Client: The target is the COI1 F-box domain-containing protein of Lactuca sativa.

Target sequence: MNGRSLETLDIQFCRLSDDMVLKHLKPLLNLRVLDISYCRKFTAKSLVAFGNQCTSLIHLKRNNYPTKEFPAMDDSEAKAIADTMPKLQHLKLWFGRFGDSGLCEILSKCKYLKHLDIRACWNVKLEGNLKKMCQKLVCFRIHDCKFIESDLYDMIFPNGLGYKDPFTQLEARSNQF

Starting antibody Fv: VH: QVQLVQSGAEVKKPGSSVKVSCKASGGTLGNYVISWVRQAPGQGLEWMGWILSLFELTNYAQKFQGRVIITADESSNTAYMELNSLKSEDTAVYYCAKVMKTRRGGWIELVGNALDIWGQGTMVTVSS VL: DIVLTQTPLSLPVSLGDQASISCRSSQSVVYSDGNTYLHWYLQKPGQSPKLLIYKVSNRASGVPDRFSGSGSGTDFTLKISRVEAEDLGVYFCSQKGRGYRITFGAGTKLELK

Consultant: The structures and binding effects here are a model's plausible estimates, not measurements.

Client: Numbering each chain sequentially, is a variant with heavy-chain (HC) asparagine 31 to histidine and leucine 110 to asparagine predicted to outperform the start?

Consultant: No, it underperforms, so the start remains our reference. His31 adds a hydrogen bond to target Asp144, but polar Asn110 loses leucine's packing against target Asp151 and Met155. Light-chain (LC) Lys96 also loses its salt bridge to target Asp154. These losses may outweigh the gain.

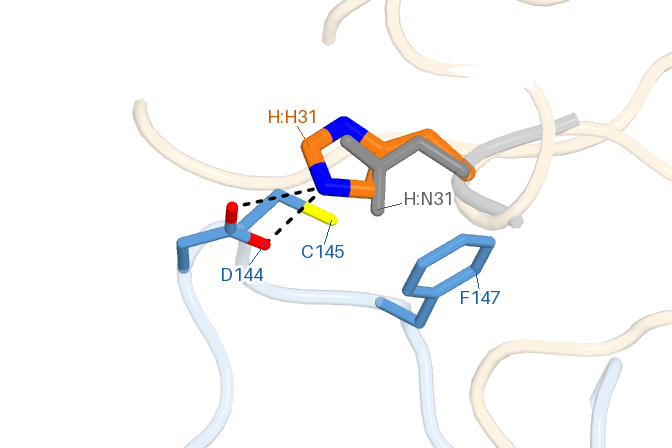
HC asparagine 31 to histidine near target Asp144, Cys145 and Phe147, with the old side chain gray, the new orange and the target blue. Here and below, any dashes link polar atoms that lie close in one sampled model; the discussion ignores those that don't recur across predictions.

Client: Do HC phenylalanine 55 to isoleucine, HC leucine 57 to tryptophan and LC glycine 99 to asparagine reduce predicted binding?

Consultant: Yes, sharply, and the variant cannot be placed reliably. In the reference, Phe55 nestles among target Trp94, Phe95, Arg119, Ala120, Trp122, Phe147 and Leu152. Leu57 touches target Ile156, and Gly99's backbone bonds to target Asp154. Isoleucine may underfill that largely hydrophobic pocket, but any of the mutations could be responsible.

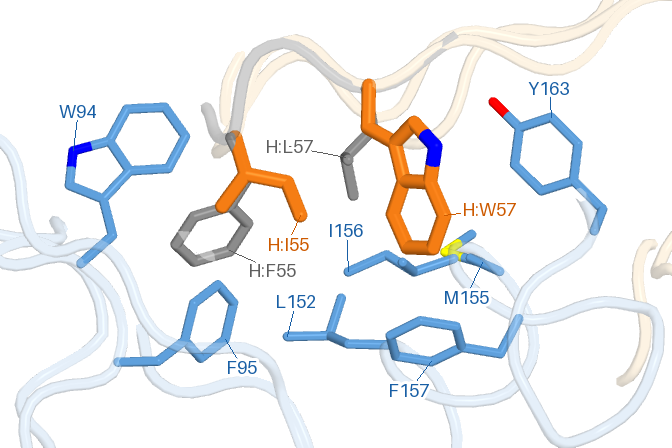
HC phenylalanine 55 to isoleucine and leucine 57 to tryptophan, overlaid on the reference pose near target Trp94, Leu152 and Ile156.

Client: How do HC glycine 106 to alanine and LC tyrosine 100 to glutamine look?

Consultant: Unremarkable, with predicted binding about unchanged, so the reference stays. HC position 106 only grazes target Lys146 either way. Gln100 keeps tyrosine's contact with target Met155 but drops those with Asp151 and Asp154, suggesting that the hydrogen bond to Asp151 is dispensable.

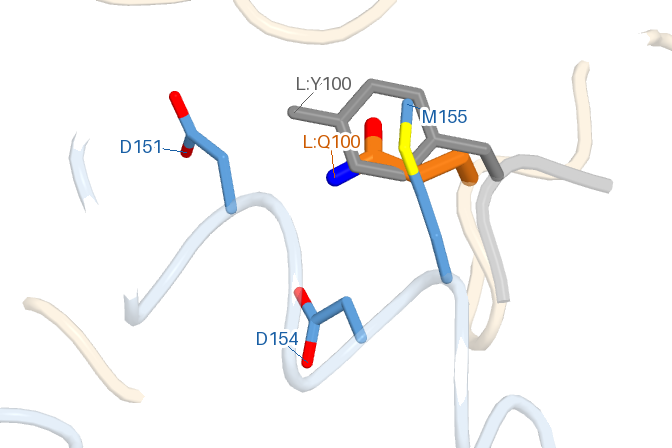
LC tyrosine 100 to glutamine beside target Asp151, Asp154 and Met155.

Client: What is the expected outcome of HC asparagine 31 to aspartate, HC leucine 110 to isoleucine and LC tyrosine 100 to alanine?

Consultant: Probably greatly diminished binding. Asp31 puts negative charge beside target Asp144. Ile110 keeps its backbone bond to target Asp151 but trades packing against Asp151 and Met155 for Phe147, while little Ala100 scarcely reaches Met155. Repulsion and poorer coverage of the methionine could both contribute.

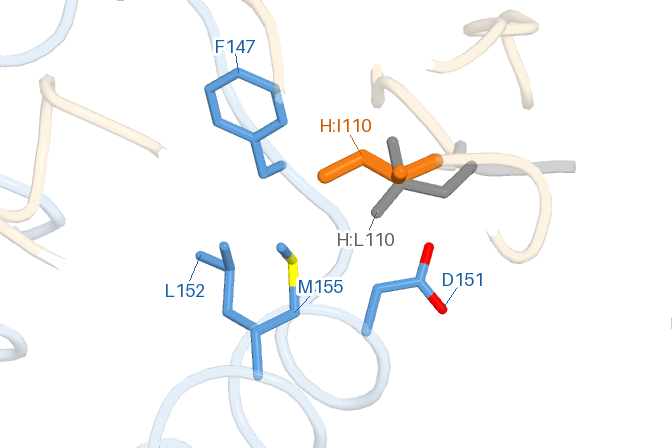
HC leucine 110 to isoleucine among target Phe147, Asp151, Leu152 and Met155.

Client: Should a variant with HC phenylalanine 55 to tyrosine, asparagine 59 to aspartate and glycine 106 to leucine outperform the reference?

Consultant: No, it is predicted to underperform badly, with no dependable placement. In the reference, Asn59 has no lasting contact and Gly106 only skims the target. Phe55's pocket may tolerate a hydroxyl poorly, though the added charge or bulk elsewhere could also matter.

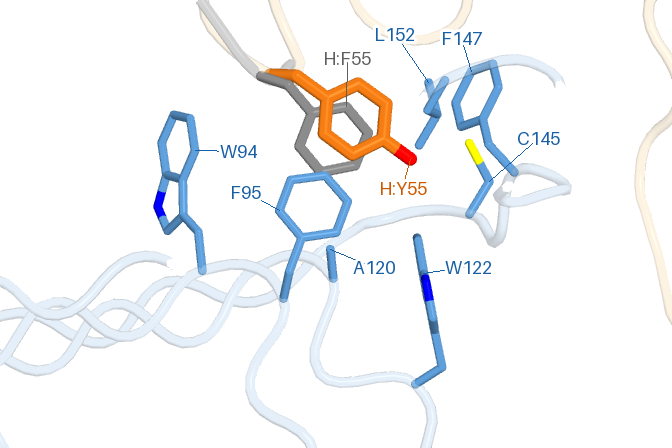
HC phenylalanine 55 to tyrosine, overlaid on the reference pose near target Trp94, Trp122 and Phe147.

Client: Do HC valine 33 to proline, leucine 54 to asparagine and tryptophan 107 to tyrosine reduce binding?

Consultant: No, they increase predicted binding, making this the reference. Pro33 still touches target Met155, and Tyr107 keeps tryptophan's contacts with target Phe70, Trp122, Lys146, Phe147 and Ile148. Asn54 retains the backbone bond to target Arg119 but leans against Asp144 instead of Phe147. HC Glu56 leaves target Trp94 and swaps its Lys92 salt bridge for one with Arg141. This trial cannot apportion credit.

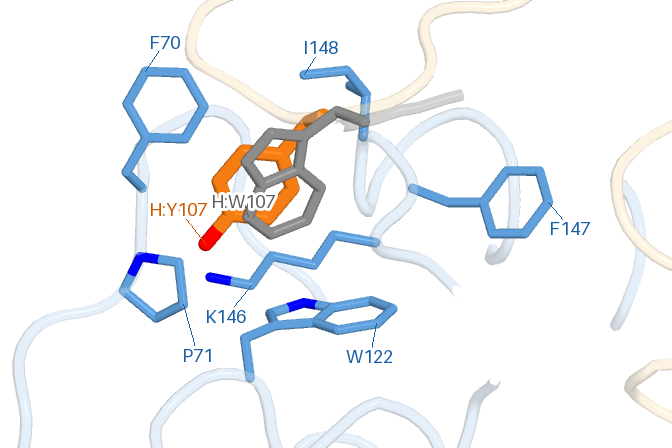
HC tryptophan 107 to tyrosine among target Phe70, Trp122, Lys146, Phe147 and Ile148.

Client: How do HC proline 33 to valine and tyrosine 107 to tryptophan look?

Consultant: Unremarkable: computed binding and both positions' contacts hold, so the reference stands. This variant differs from the start only by Asn54, which points to that mutation as the source of the earlier gain.

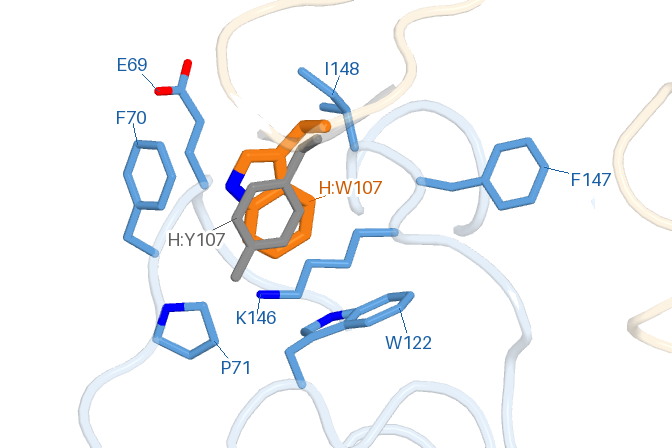
HC tyrosine 107 to tryptophan near target Phe70, Trp122 and Ile148.

Client: What should we expect from HC phenylalanine 55 to leucine, glutamate 56 to isoleucine and asparagine 59 to aspartate?

Consultant: Probably much weaker binding, and the model finds no trustworthy arrangement. The mutations remove the pocket's aromatic ring and the charge pairing with target Arg119 and Arg141, and alter a residue that now touches target Pro158. Their separate costs are unknown.

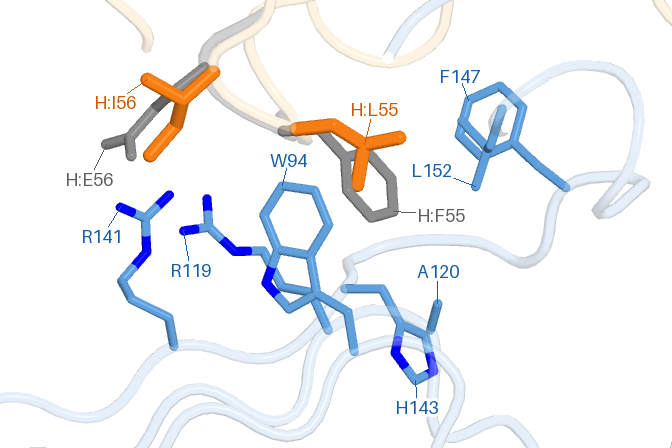
HC phenylalanine 55 to leucine and glutamate 56 to isoleucine, overlaid on the reference pose near target Trp94, Arg119 and Arg141.

Client: Does a variant with HC proline 33 to valine and LC tyrosine 100 to phenylalanine outperform the reference?

Consultant: Yes, it is predicted to, and becomes the reference. Val33 keeps proline's contact with target Met155. Phe100 gives up the hydrogen bond to target Asp151 yet still lies against Asp151, Asp154 and Met155. Perhaps that bond never repaid the cost of stripping water from the hydroxyl, though valine may contribute too.

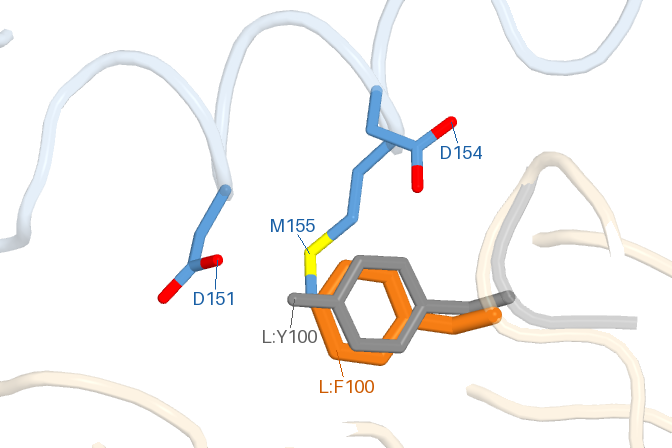
LC tyrosine 100 to phenylalanine beside target Asp151, Asp154 and Met155.

Client: Do HC glycine 30 to arginine and lysine 101 to asparagine reduce binding?

Consultant: No, predicted binding holds, and neither is kept. Arg30 forms a salt bridge with target Asp144 where glycine had no stable contact, while HC position 101 stays uninvolved. The contacts don't explain why the bridge brings no net benefit.

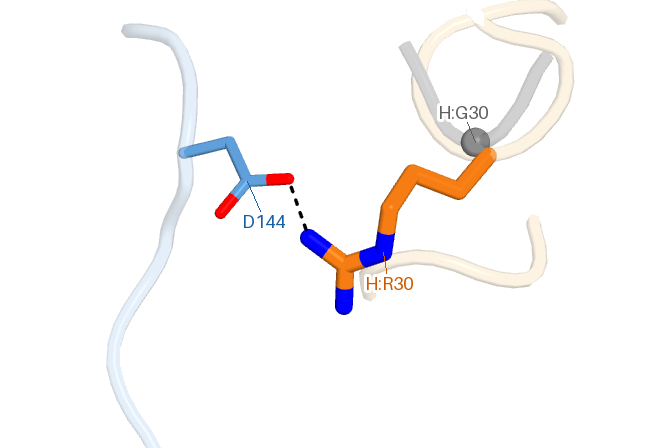
HC glycine 30 to arginine beside target Asp144.

Client: How do HC asparagine 59 to serine, HC tyrosine 107 to phenylalanine and LC phenylalanine 100 to arginine look?

Consultant: Poor; modelled binding deteriorates. Ser59 lets go of target Pro158, while Phe107 preserves tyrosine's contacts. Arg100 forms salt bridges with target Asp151 and Asp154, but LC Tyr31 and Gly99 lose their hydrogen bonds to Asp154. The arginine may disrupt more than it adds.

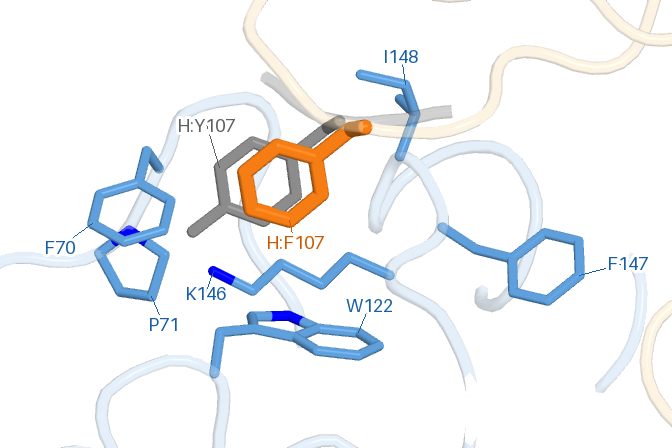
HC tyrosine 107 to phenylalanine near target Phe70, Trp122 and Ile148.

Client: What is the expected outcome of HC glycine 30 to arginine, HC asparagine 54 to valine and LC asparagine 58 to glutamate?

Consultant: Probably improved binding, so this becomes the reference. Arg30 pairs with target Asp144 and this time also bonds to the backbone of Ile142. Val54 keeps the backbone bond to target Arg119 but leaves Asp144, which HC Asn31 now hydrogen-bonds. LC position 58 has no persistent contact either way. Valine may make room for this polar network, but no mutation is isolated.

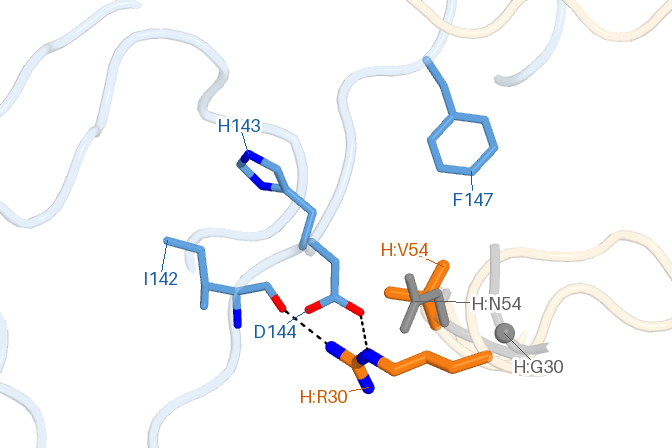
HC asparagine 54 to valine and glycine 30 to arginine near target Ile142, His143 and Asp144.

Client: Would a variant with HC arginine 30 to serine, valine 54 to leucine and arginine 103 to isoleucine outperform the reference?

Consultant: No, it underperforms in the prediction. Ser30 hydrogen-bonds to target Asp144 but loses the salt bridge and the bond to Ile142, and HC Asn31 also leaves Asp144. Larger Leu54 adds contacts with target His143 and Phe147, apparently without compensating. HC position 103 remains disengaged.

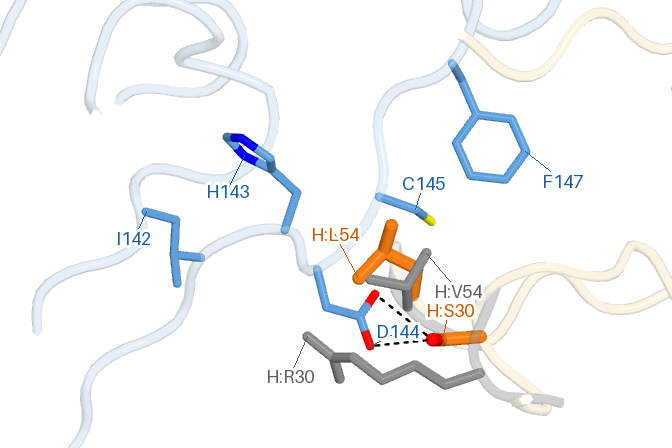
HC valine 54 to leucine and arginine 30 to serine near target Ile142, His143, Asp144 and Phe147.

Client: Do HC phenylalanine 55 to tryptophan, tyrosine 107 to tryptophan and isoleucine 108 to aspartate reduce binding?

Consultant: Yes, predicted binding falls steeply. Trp55 exchanges target Phe147 for Ile156. Asp108 keeps the backbone bonds to target Lys146 and Ile148 but loses Cys145 and sets a charge against Phe147. HC Arg30 loses its bond to target Ile142, and HC Arg104 its bridge to target Glu69. Trp107 keeps its contacts and was tolerated earlier, so the other mutations are likelier causes.

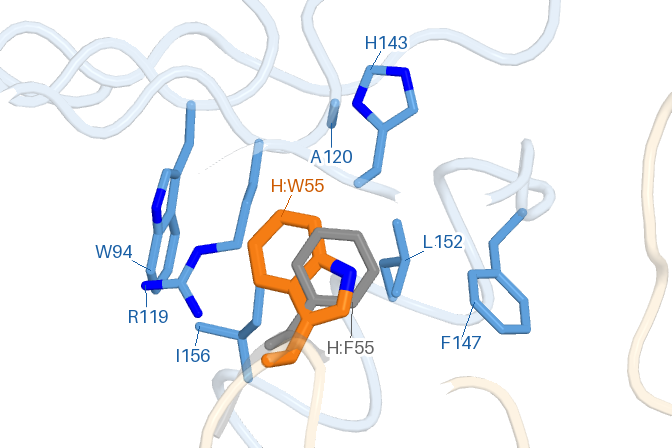
HC phenylalanine 55 to tryptophan near target Trp94, Phe147, Leu152 and Ile156.

Client: Which design is best overall?

Consultant: The current reference, with HC Arg30, Val54 and Tyr107 and LC Glu58 and Phe100. Its modelled interface is confident, and it is predicted to bind far better than the start.

Final sequence: VH: QVQLVQSGAEVKKPGSSVKVSCKASGGTLRNYVISWVRQAPGQGLEWMGWILSVFELTNYAQKFQGRVIITADESSNTAYMELNSLKSEDTAVYYCAKVMKTRRGGYIELVGNALDIWGQGTMVTVSS VL: DIVLTQTPLSLPVSLGDQASISCRSSQSVVYSDGNTYLHWYLQKPGQSPKLLIYKVSERASGVPDRFSGSGSGTDFTLKISRVEAEDLGVYFCSQKGRGFRITFGAGTKLELK

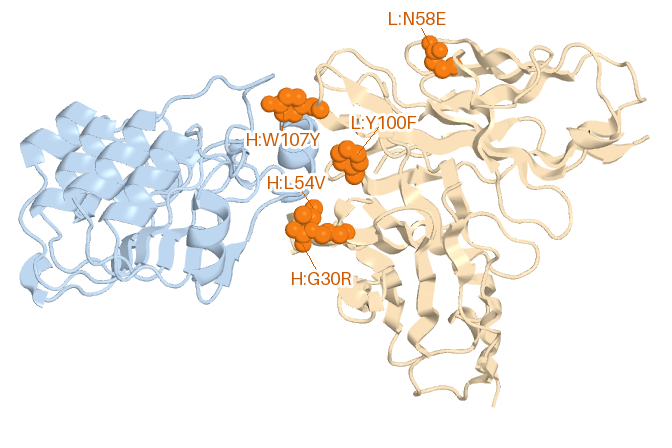
The final complex, with the target pale blue, the binder pale orange and side chains differing from the start as orange spheres.

Client: What does this target want from a binder?

Consultant: The predictions favor phenylalanine at HC 55 in the pocket around target Trp94, Phe147 and Leu152; every replacement fared far worse, although always alongside other mutations. They favor an aromatic at HC 107 against target Phe70 and Trp122, hydrophobic HC Ile108 beside target Phe147, and HC Leu110 and LC Phe100 covering target Met155.

Around that core, they favor HC Glu56 facing target Arg119 and Arg141, HC Arg30 and Asn31 engaging target Asp144, and a compact side chain at HC 54. They argue against negative charge near target Asp144 or Phe147, and against new salt bridges that displace the LC hydrogen bonds to target Asp154.